User: The target is a ricin B lectin domain-containing protein from Aspergillaceae: MMRSYLLAGLFAALCTPTYGLVFHDRLTQEVDGSKLSVLHGVDAETSVKFGSRTDSQTAGWKFDTDGYSDDQAIITPLSSSSTLACAVGSKCKLDLDGHPQVYRVTRVDQTNPIFTLQDVETSLYVSRSSDLNLELTEEQSDSTHFQLEKITGNDA
The starting nanobody, numbered sequentially, is: QVQLVETGGGLVQAGGSLRLSCAASGRISDDTAMAWFRQAPGTEREFVALIISEGSTAYADSVKGRFVISRDNDKNMAYLQMNSLKSEDTAIYYCGADEDYSSYLGLYPEHYDYWGQGTQVTVSS

The predicted pose of the binder on its target:
């Protein structure tokens, strides 16, 4: 809910760098010996599910930390302004109106780039479900551990 | 291969300021991220500040509002202006460079392939 307030006539005093950055990554997990990515918009415009595709248009995500701490982000598809929305008891989906839901991104392994994603309001973990969707869970498990992988070929 | 050299460290009283410089061998492209990390004895290297391009920066919470990162691509330089220094800012400061500036991994030291040797900053009370 932070809003940037710039007052007219004092740009030199208020000329600051962007407070937060937008990061671009794929989210992956090892599932039954295969690396799967979290995909958006494959089966339906709002769908979010695991699959084998790796192209940035379906597997690329933005983590927008502007207005938040560096470990809190709104998560959006690289190719749209929709937002990842996870409600208790339902599979996660894209909110096409772009209403923000903030996730805490936490490193959980010092050796590998493995992170958890927690909904800030509920503290529940984003997790892989048995049918390869995303859902919220109370406890950490391998299904809540995501690798962040850089997006290649589109960042040059 | 890029070589990085940090300068500008030293002893300063609390509340004082220092400006660190990072000189790169060879040209730093506009797509290269430059970052500062720091390490106190007995701790891991921690993120301080990141700059991708002019106006695209990130800061650790502990330094926001006090430190300013900048770069001058014509001079192959990155800078860290440190103001209102506190004793907990005492550390060796390292400059790092990374060609893949858009990843969340840029906040973590193991993502960076190139490092300088570091420059000591000591803040006395």
């Amino acid at each position: 809910m932070m809003r940037s307030y710039l007052l007219a006539g004092l740009f030199a005093a208020l000329c600051t760098p962007t407070y937060g950055l937008v990061f671009h990554d794929r989210l992956t997990q090892e599932v039954d010996g295969s690396k799967l990515s979290v995909l958006h918009g494959v089966d339906a415009e709002t769908s979010v599910k695991f699959g084998s595709r790796t192209d940035s248009q379906t597997a690329g995500w933005k983590f927008d930390t502007d207005g938040y701490s560096d470990d809190q982000a709104i998560i959006t598809p690289l190719s749209s302004s929709s937002t990842l929305a996870c409600a208790v008891g339902s599979k996660c989906k894209l909110d096409l109106d772009g209403h923000p839901q903030v996730y805490r991104v936490t490193r959980v392994d010092q050796t590998n780039p493995i992170f958890t994603l927690q909904d800030v309001e509920t503290s529940l973990y984003v997790s892989r479900s048995s049918d390869l969707n995303l859902e919220l869970t109370e406890e950490q498990s391998d299904s809540t551990h995501f690798q962040l992988e850089k997006i290649t070929g589109n960042d040059a | 291969q890029v070589q990085l050299v940090e300068t500008g460290g030293g002893l300063v009283q609390a509340g004082g300021s220092l400006r660190l410089s990072c000189a790169a061998s060879g040209r730093i492209s506009d797509d290269t991220a430059m970052a500062w990390f720091r390490q106190a004895p007995g701790t891991e290297r921690e993120f301080v500040a990141l700059i991708i391009s002019e106006g695209s920066t990130a800061y650790a919470d502990s330094v926001k509002g006090r430190f300013v990162i900048s770069r001058d691509n014509d001079k192959n330089m990155a800078y860290l202006q440190m103001n209102s220094l506190k004793s907990e800012d005492t550390a060796i400061y390292y400059c790092g460079a990374d060609e893949d500036y858009s990843s969340y991994l840029g906040l973590y030291p193991e993502h960076y392939d190139y490092w300088g040797q570091g420059t000591q900053v000591t803040v006395s009370s």

Advisor: All structures and binding outcomes here are computed predictions, not measurements.

User: What's the binding outcome of lysine in place of the binder's Leu107?

Advisor: A predicted improvement. Leucine rests against target Phe23 and Asp70. Lysine keeps the Phe23 contact and hydrogen-bonds to Asp70's backbone, and its positive charge plausibly suits this acidic loop. Binder Tyr104 loses its bond to that backbone, while binder Asp61 gains bonds to Asp70. Lys107 is carried into the incumbent, the best design so far.

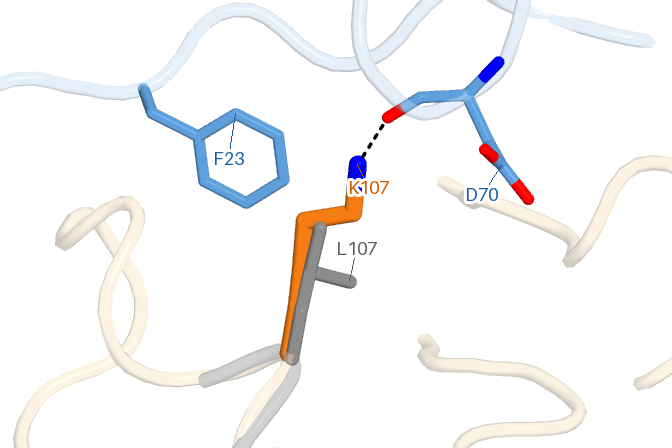
Lysine in place of Leu107, with the old side chain gray, the new orange, and target Phe23 and Asp70 blue. Here and below, any dashes link polar atoms that lie close in one sampled model; the text follows the consensus of the predictions, so the two can differ.

User: Do phenylalanine in place of Ser56 and isoleucine in place of Leu105 make the binder less effective?

Advisor: Yes, far less, by prediction, with no reliable placement. Ser56 only grazes target Leu21, whereas Leu105 nestles against target Pro113, Phe115 and Leu148. Isoleucine's branching may fit poorly, but either change could be responsible.

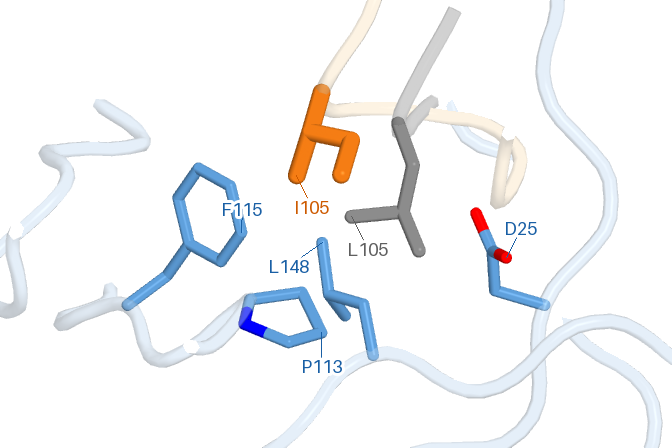
Isoleucine in place of Leu105, near target Pro113, Phe115 and Leu148.

User: With methionine in place of Ser56 and glycine in place of Ser103, how well does it bind?

Advisor: Probably far less well; the modelled complex becomes uncertain. Ser103 hydrogen-bonds to target Asp25 and touches target Lys150. Glycine lacks its hydroxyl, though methionine may also contribute.

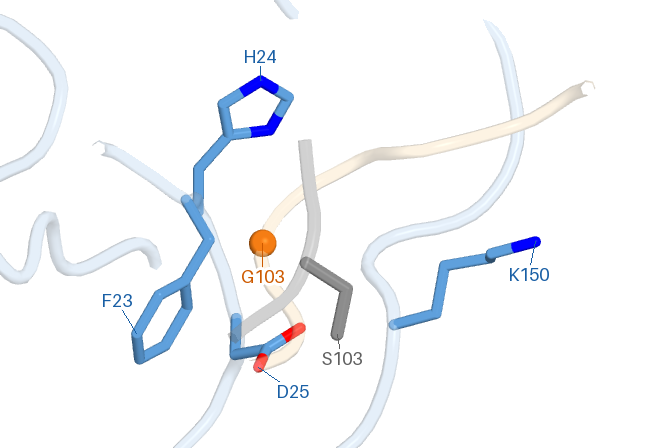
Glycine in place of Ser103, near target Asp25 and Lys150.

User: Does alanine in place of Ser103 hold the target more firmly than the incumbent?

Advisor: No, far less firmly in the prediction, with no dependable binding arrangement. Alanine removes only the hydroxyl, suggesting that the bond to target Asp25 matters greatly.

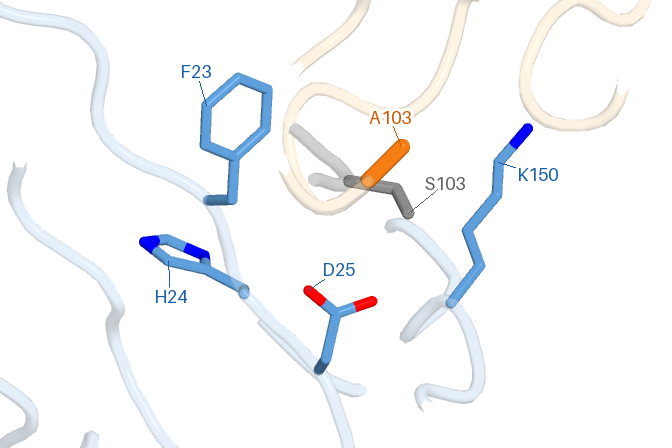
Alanine in place of Ser103, near target Asp25 and Lys150.

User: What is the net effect of aspartate in place of Ser102 and arginine in place of Tyr108?

Advisor: A large predicted loss, leaving the binder's position unresolved. Ser102 pairs backbones with target His24, and Tyr108 lies against target Arg107 and Phe115. Aspartate might repel target Asp25, and arginine might repel Arg107; the effects cannot be separated.

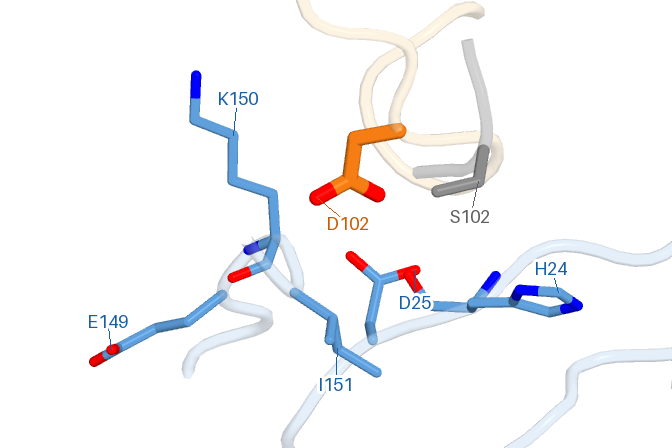
Aspartate in place of Ser102, overlaid on the earlier pose near target His24 and Asp25.

User: Does asparagine in place of Ser103 give better affinity?

Advisor: No, far poorer predicted affinity, and no trustworthy complex. Asparagine can donate hydrogen bonds too, so the site by target Asp25 and Lys150 seems to need serine's size and geometry as well.

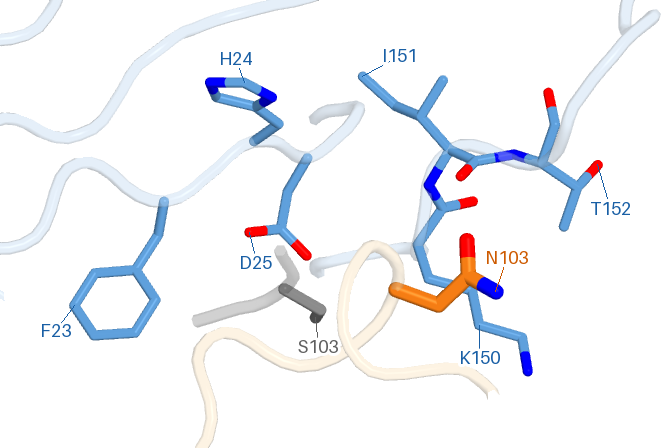
Asparagine in place of Ser103, overlaid on the earlier pose near target Asp25 and Lys150.

User: What comes of valine in place of Thr57 with arginine in place of Tyr108?

Advisor: A large predicted reduction, without a settled placement. Thr57 only skims target Tyr19, Gly20 and Leu21. Both variants with arginine at 108 fare badly, casting suspicion on trading an aromatic ring for a positive charge beside target Arg107, though neither isolates it.

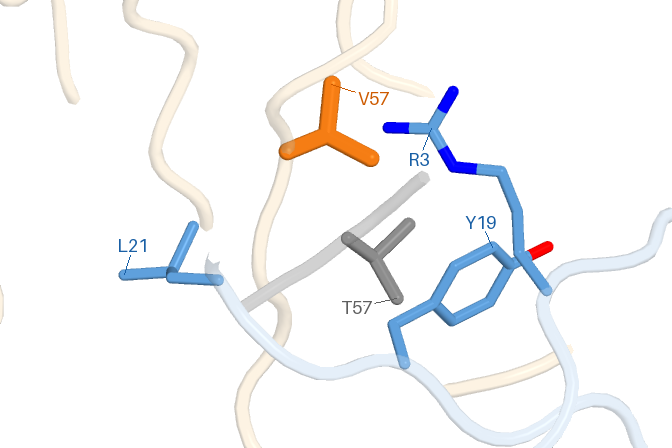
Valine in place of Thr57, near target Tyr19 and Leu21.

User: Do threonine in place of Tyr101 and asparagine in place of His111 make the binder less effective?

Advisor: No, more effective in the model. Neither original residue makes lasting target contact, nor does Thr101. Asn111 gains a hydrogen bond to target Lys150, while binder Tyr104 loses touch with target Phe63. This step cannot apportion credit, and both changes join the incumbent.

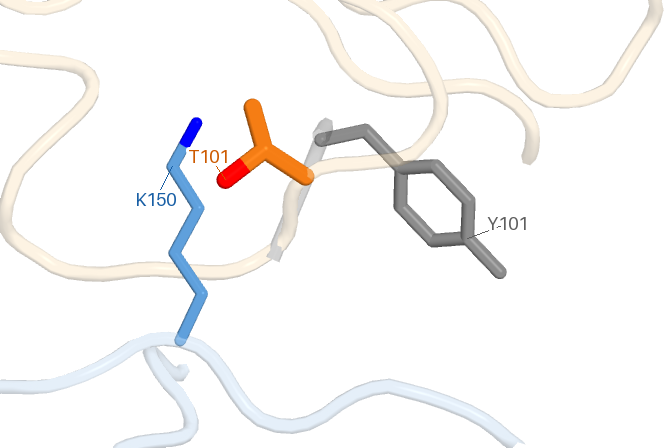
Threonine in place of Tyr101, with target Lys150.

User: After phenylalanine in place of Leu50, how well does it bind?

Advisor: Probably less well. Leucine touches target Leu21 and Phe23, but phenylalanine meets only Leu21. The larger, rigid ring may fit this greasy patch less comfortably, so leucine stays.

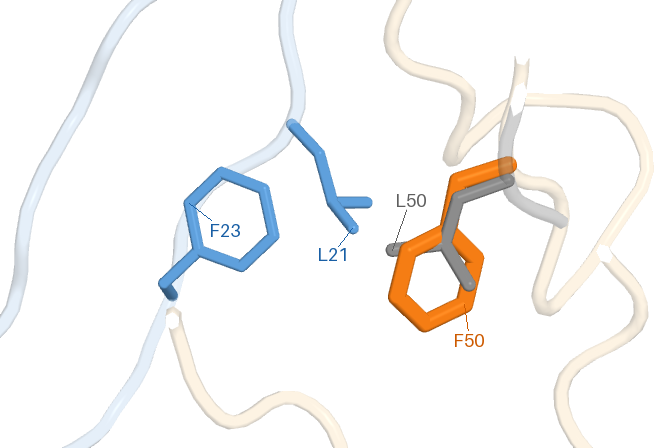
Phenylalanine in place of Leu50, near target Leu21 and Phe23.

User: Do isoleucine in place of Thr57 and phenylalanine in place of Tyr104 tighten the hold?

Advisor: No, it is predicted to be about as firm, so the incumbent stands. Position 57 loses its backbone bond with target Leu21. Phe104 lacks the bond to target Asp70's backbone that Tyr104 makes in this incumbent, but keeps the backbone bond to target Asp25 and contacts with Phe23, Val105, Phe115 and Leu148. The ring seems more important than its hydroxyl.

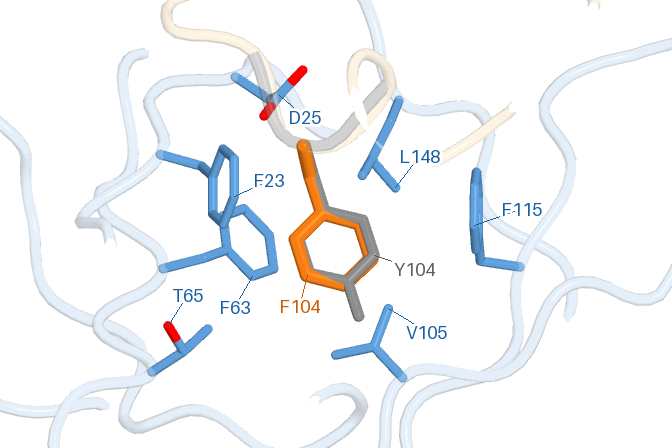
Phenylalanine in place of Tyr104, among target Phe23, Val105, Phe115 and Leu148.

User: What is the net effect of phenylalanine in place of Leu50 with threonine in place of Ser103?

Advisor: A large predicted loss, with no credible docking. Phe50 alone costs less, so threonine probably adds harm. It retains a hydroxyl, but its extra methyl may crowd the site by target Asp25.

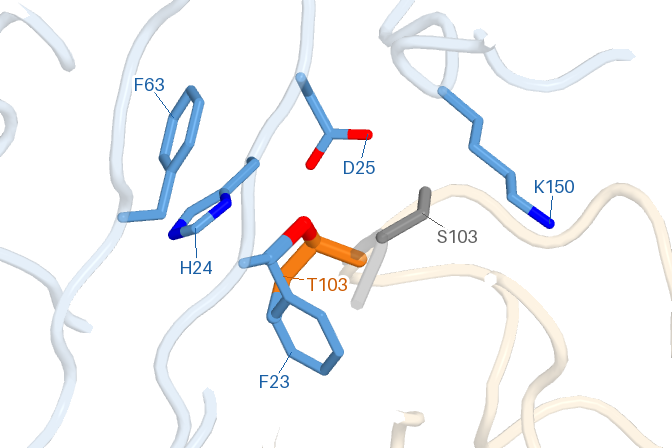
Threonine in place of Ser103, near target Asp25 and Lys150.

User: Does histidine back in place of Asn111 give better affinity?

Advisor: No, about equal predicted affinity, and Asn111 stays. Histidine merely brushes target Lys150 instead of hydrogen-bonding to it. Binder Asp98 also loses its salt bridge to Lys150, and binder Leu105 its contact with target Leu148. These contacts appear dispensable, and the earlier gain may owe more to Thr101.

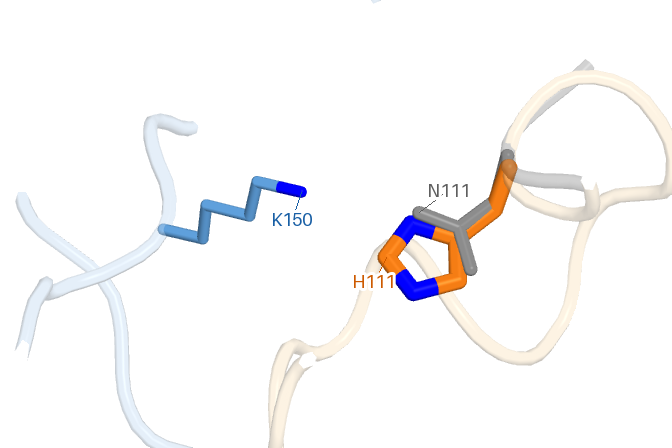
Histidine in place of Asn111, with target Lys150.

User: What's the outcome of glutamine in place of Asp98 and tyrosine in place of Ser103?

Advisor: A large predicted reduction, with the binding mode left unclear. Glutamine removes the charge that pairs with target Lys150, and tyrosine puts a bulky ring where serine bonds to target Asp25. Earlier steps make tyrosine the likelier cause, without proving it.

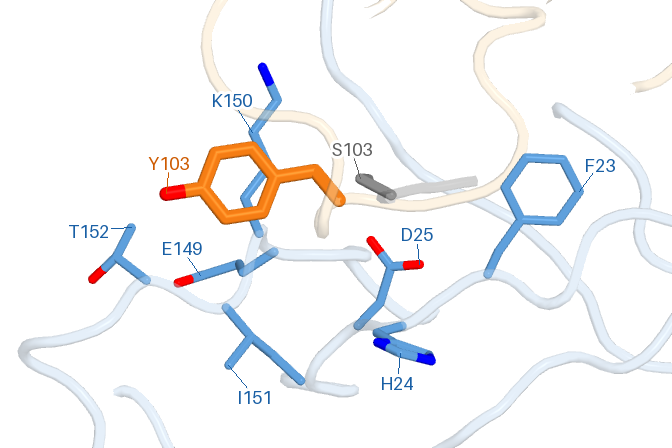
Tyrosine in place of Ser103, overlaid on the earlier pose near target Asp25 and Lys150.

User: Does asparagine in place of Ser102 make the binder less effective?

Advisor: No, about equally effective by prediction. Both residues touch target His24 and bond to it backbone to backbone, which probably explains why the side chain can vary. The incumbent keeps serine.

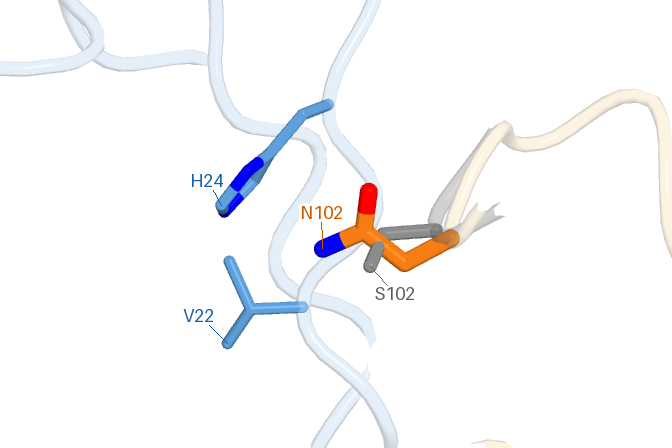
Asparagine in place of Ser102, near target Val22 and His24.

User: With isoleucine in place of Asp31 and arginine in place of Tyr59, how well does it bind?

Advisor: Probably better, and both are kept. Position 31 has no stable target contact either way, and position 59 only grazes target Asp70. Elsewhere, binder Ser56 settles against target Leu21 and binder Thr57 gains a backbone bond with target Tyr19, while binder Leu50 leaves target Phe23. The added positive charge may suit the acidic target, but the changed residues' contacts don't explain the gain.

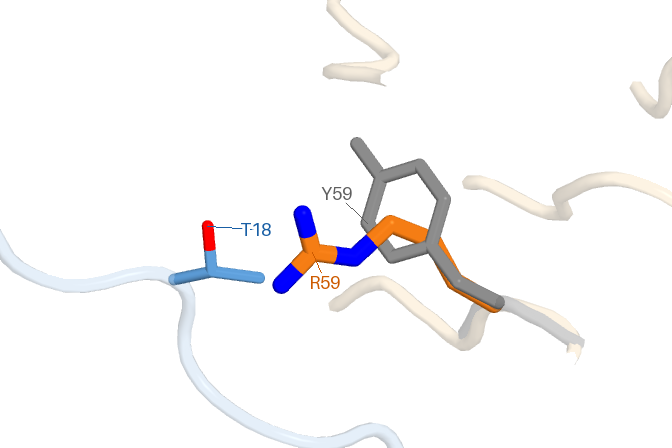
Arginine in place of Tyr59, with target Thr18.

User: Do methionine in place of Leu50 and lysine in place of Leu105 hold the target more firmly?

Advisor: No, far less firmly in the model, which finds no convincing arrangement. Leu50 touches target Leu21, and Leu105 covers target Pro113 and Phe115. A charge on that nonpolar surface is plausibly costly, though methionine may share responsibility.

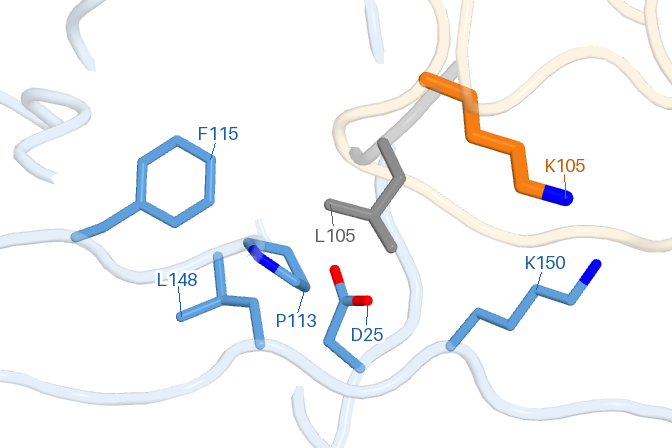
Lysine in place of Leu105, near target Pro113, Phe115 and Leu148.

User: Which design is best overall, and what does this target want?

Advisor: The incumbent, carrying Ile31, Arg59, Thr101, Lys107 and Asn111, is predicted to bind far better than the start, with a confidently modelled interface: QVQLVETGGGLVQAGGSLRLSCAASGRISDITAMAWFRQAPGTEREFVALIISEGSTARADSVKGRFVISRDNDKNMAYLQMNSLKSEDTAIYYCGADEDTSSYLGKYPENYDYWGQGTQVTVSS

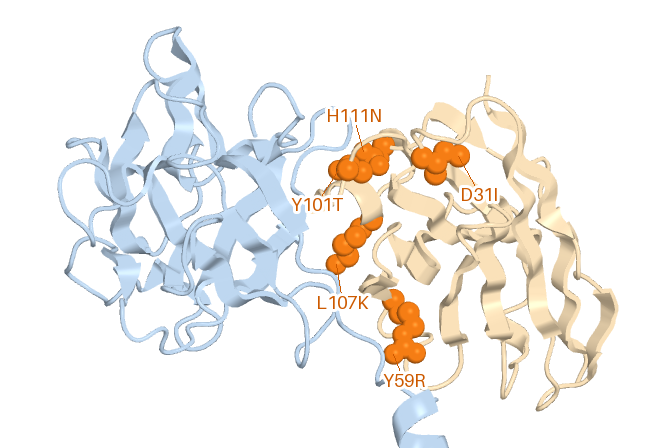
The final complex, target pale blue and binder pale orange, with side chains differing from the start as orange spheres.

The predictions favor a binder led by its CDR3 loop: serine at 103 for target Asp25, an aromatic ring at 104 against target Phe23, Val105, Phe115 and Leu148, and lysine at 107 by target Asp70. Binder Leu105 and Tyr108 cover the surface around target Phe115 and seem worth keeping, though they are only changed in pairs with other positions. Binder Glu110 and Asp98 offer negative charges to target Arg107 and Lys150, while CDR2, including Leu50, gathers around target Leu21.

Binder position 102 tolerates asparagine, and 111 histidine. The predictions argue against replacing Ser103 or putting phenylalanine at 50 and, more tentatively, against positive charges at 105 or 108.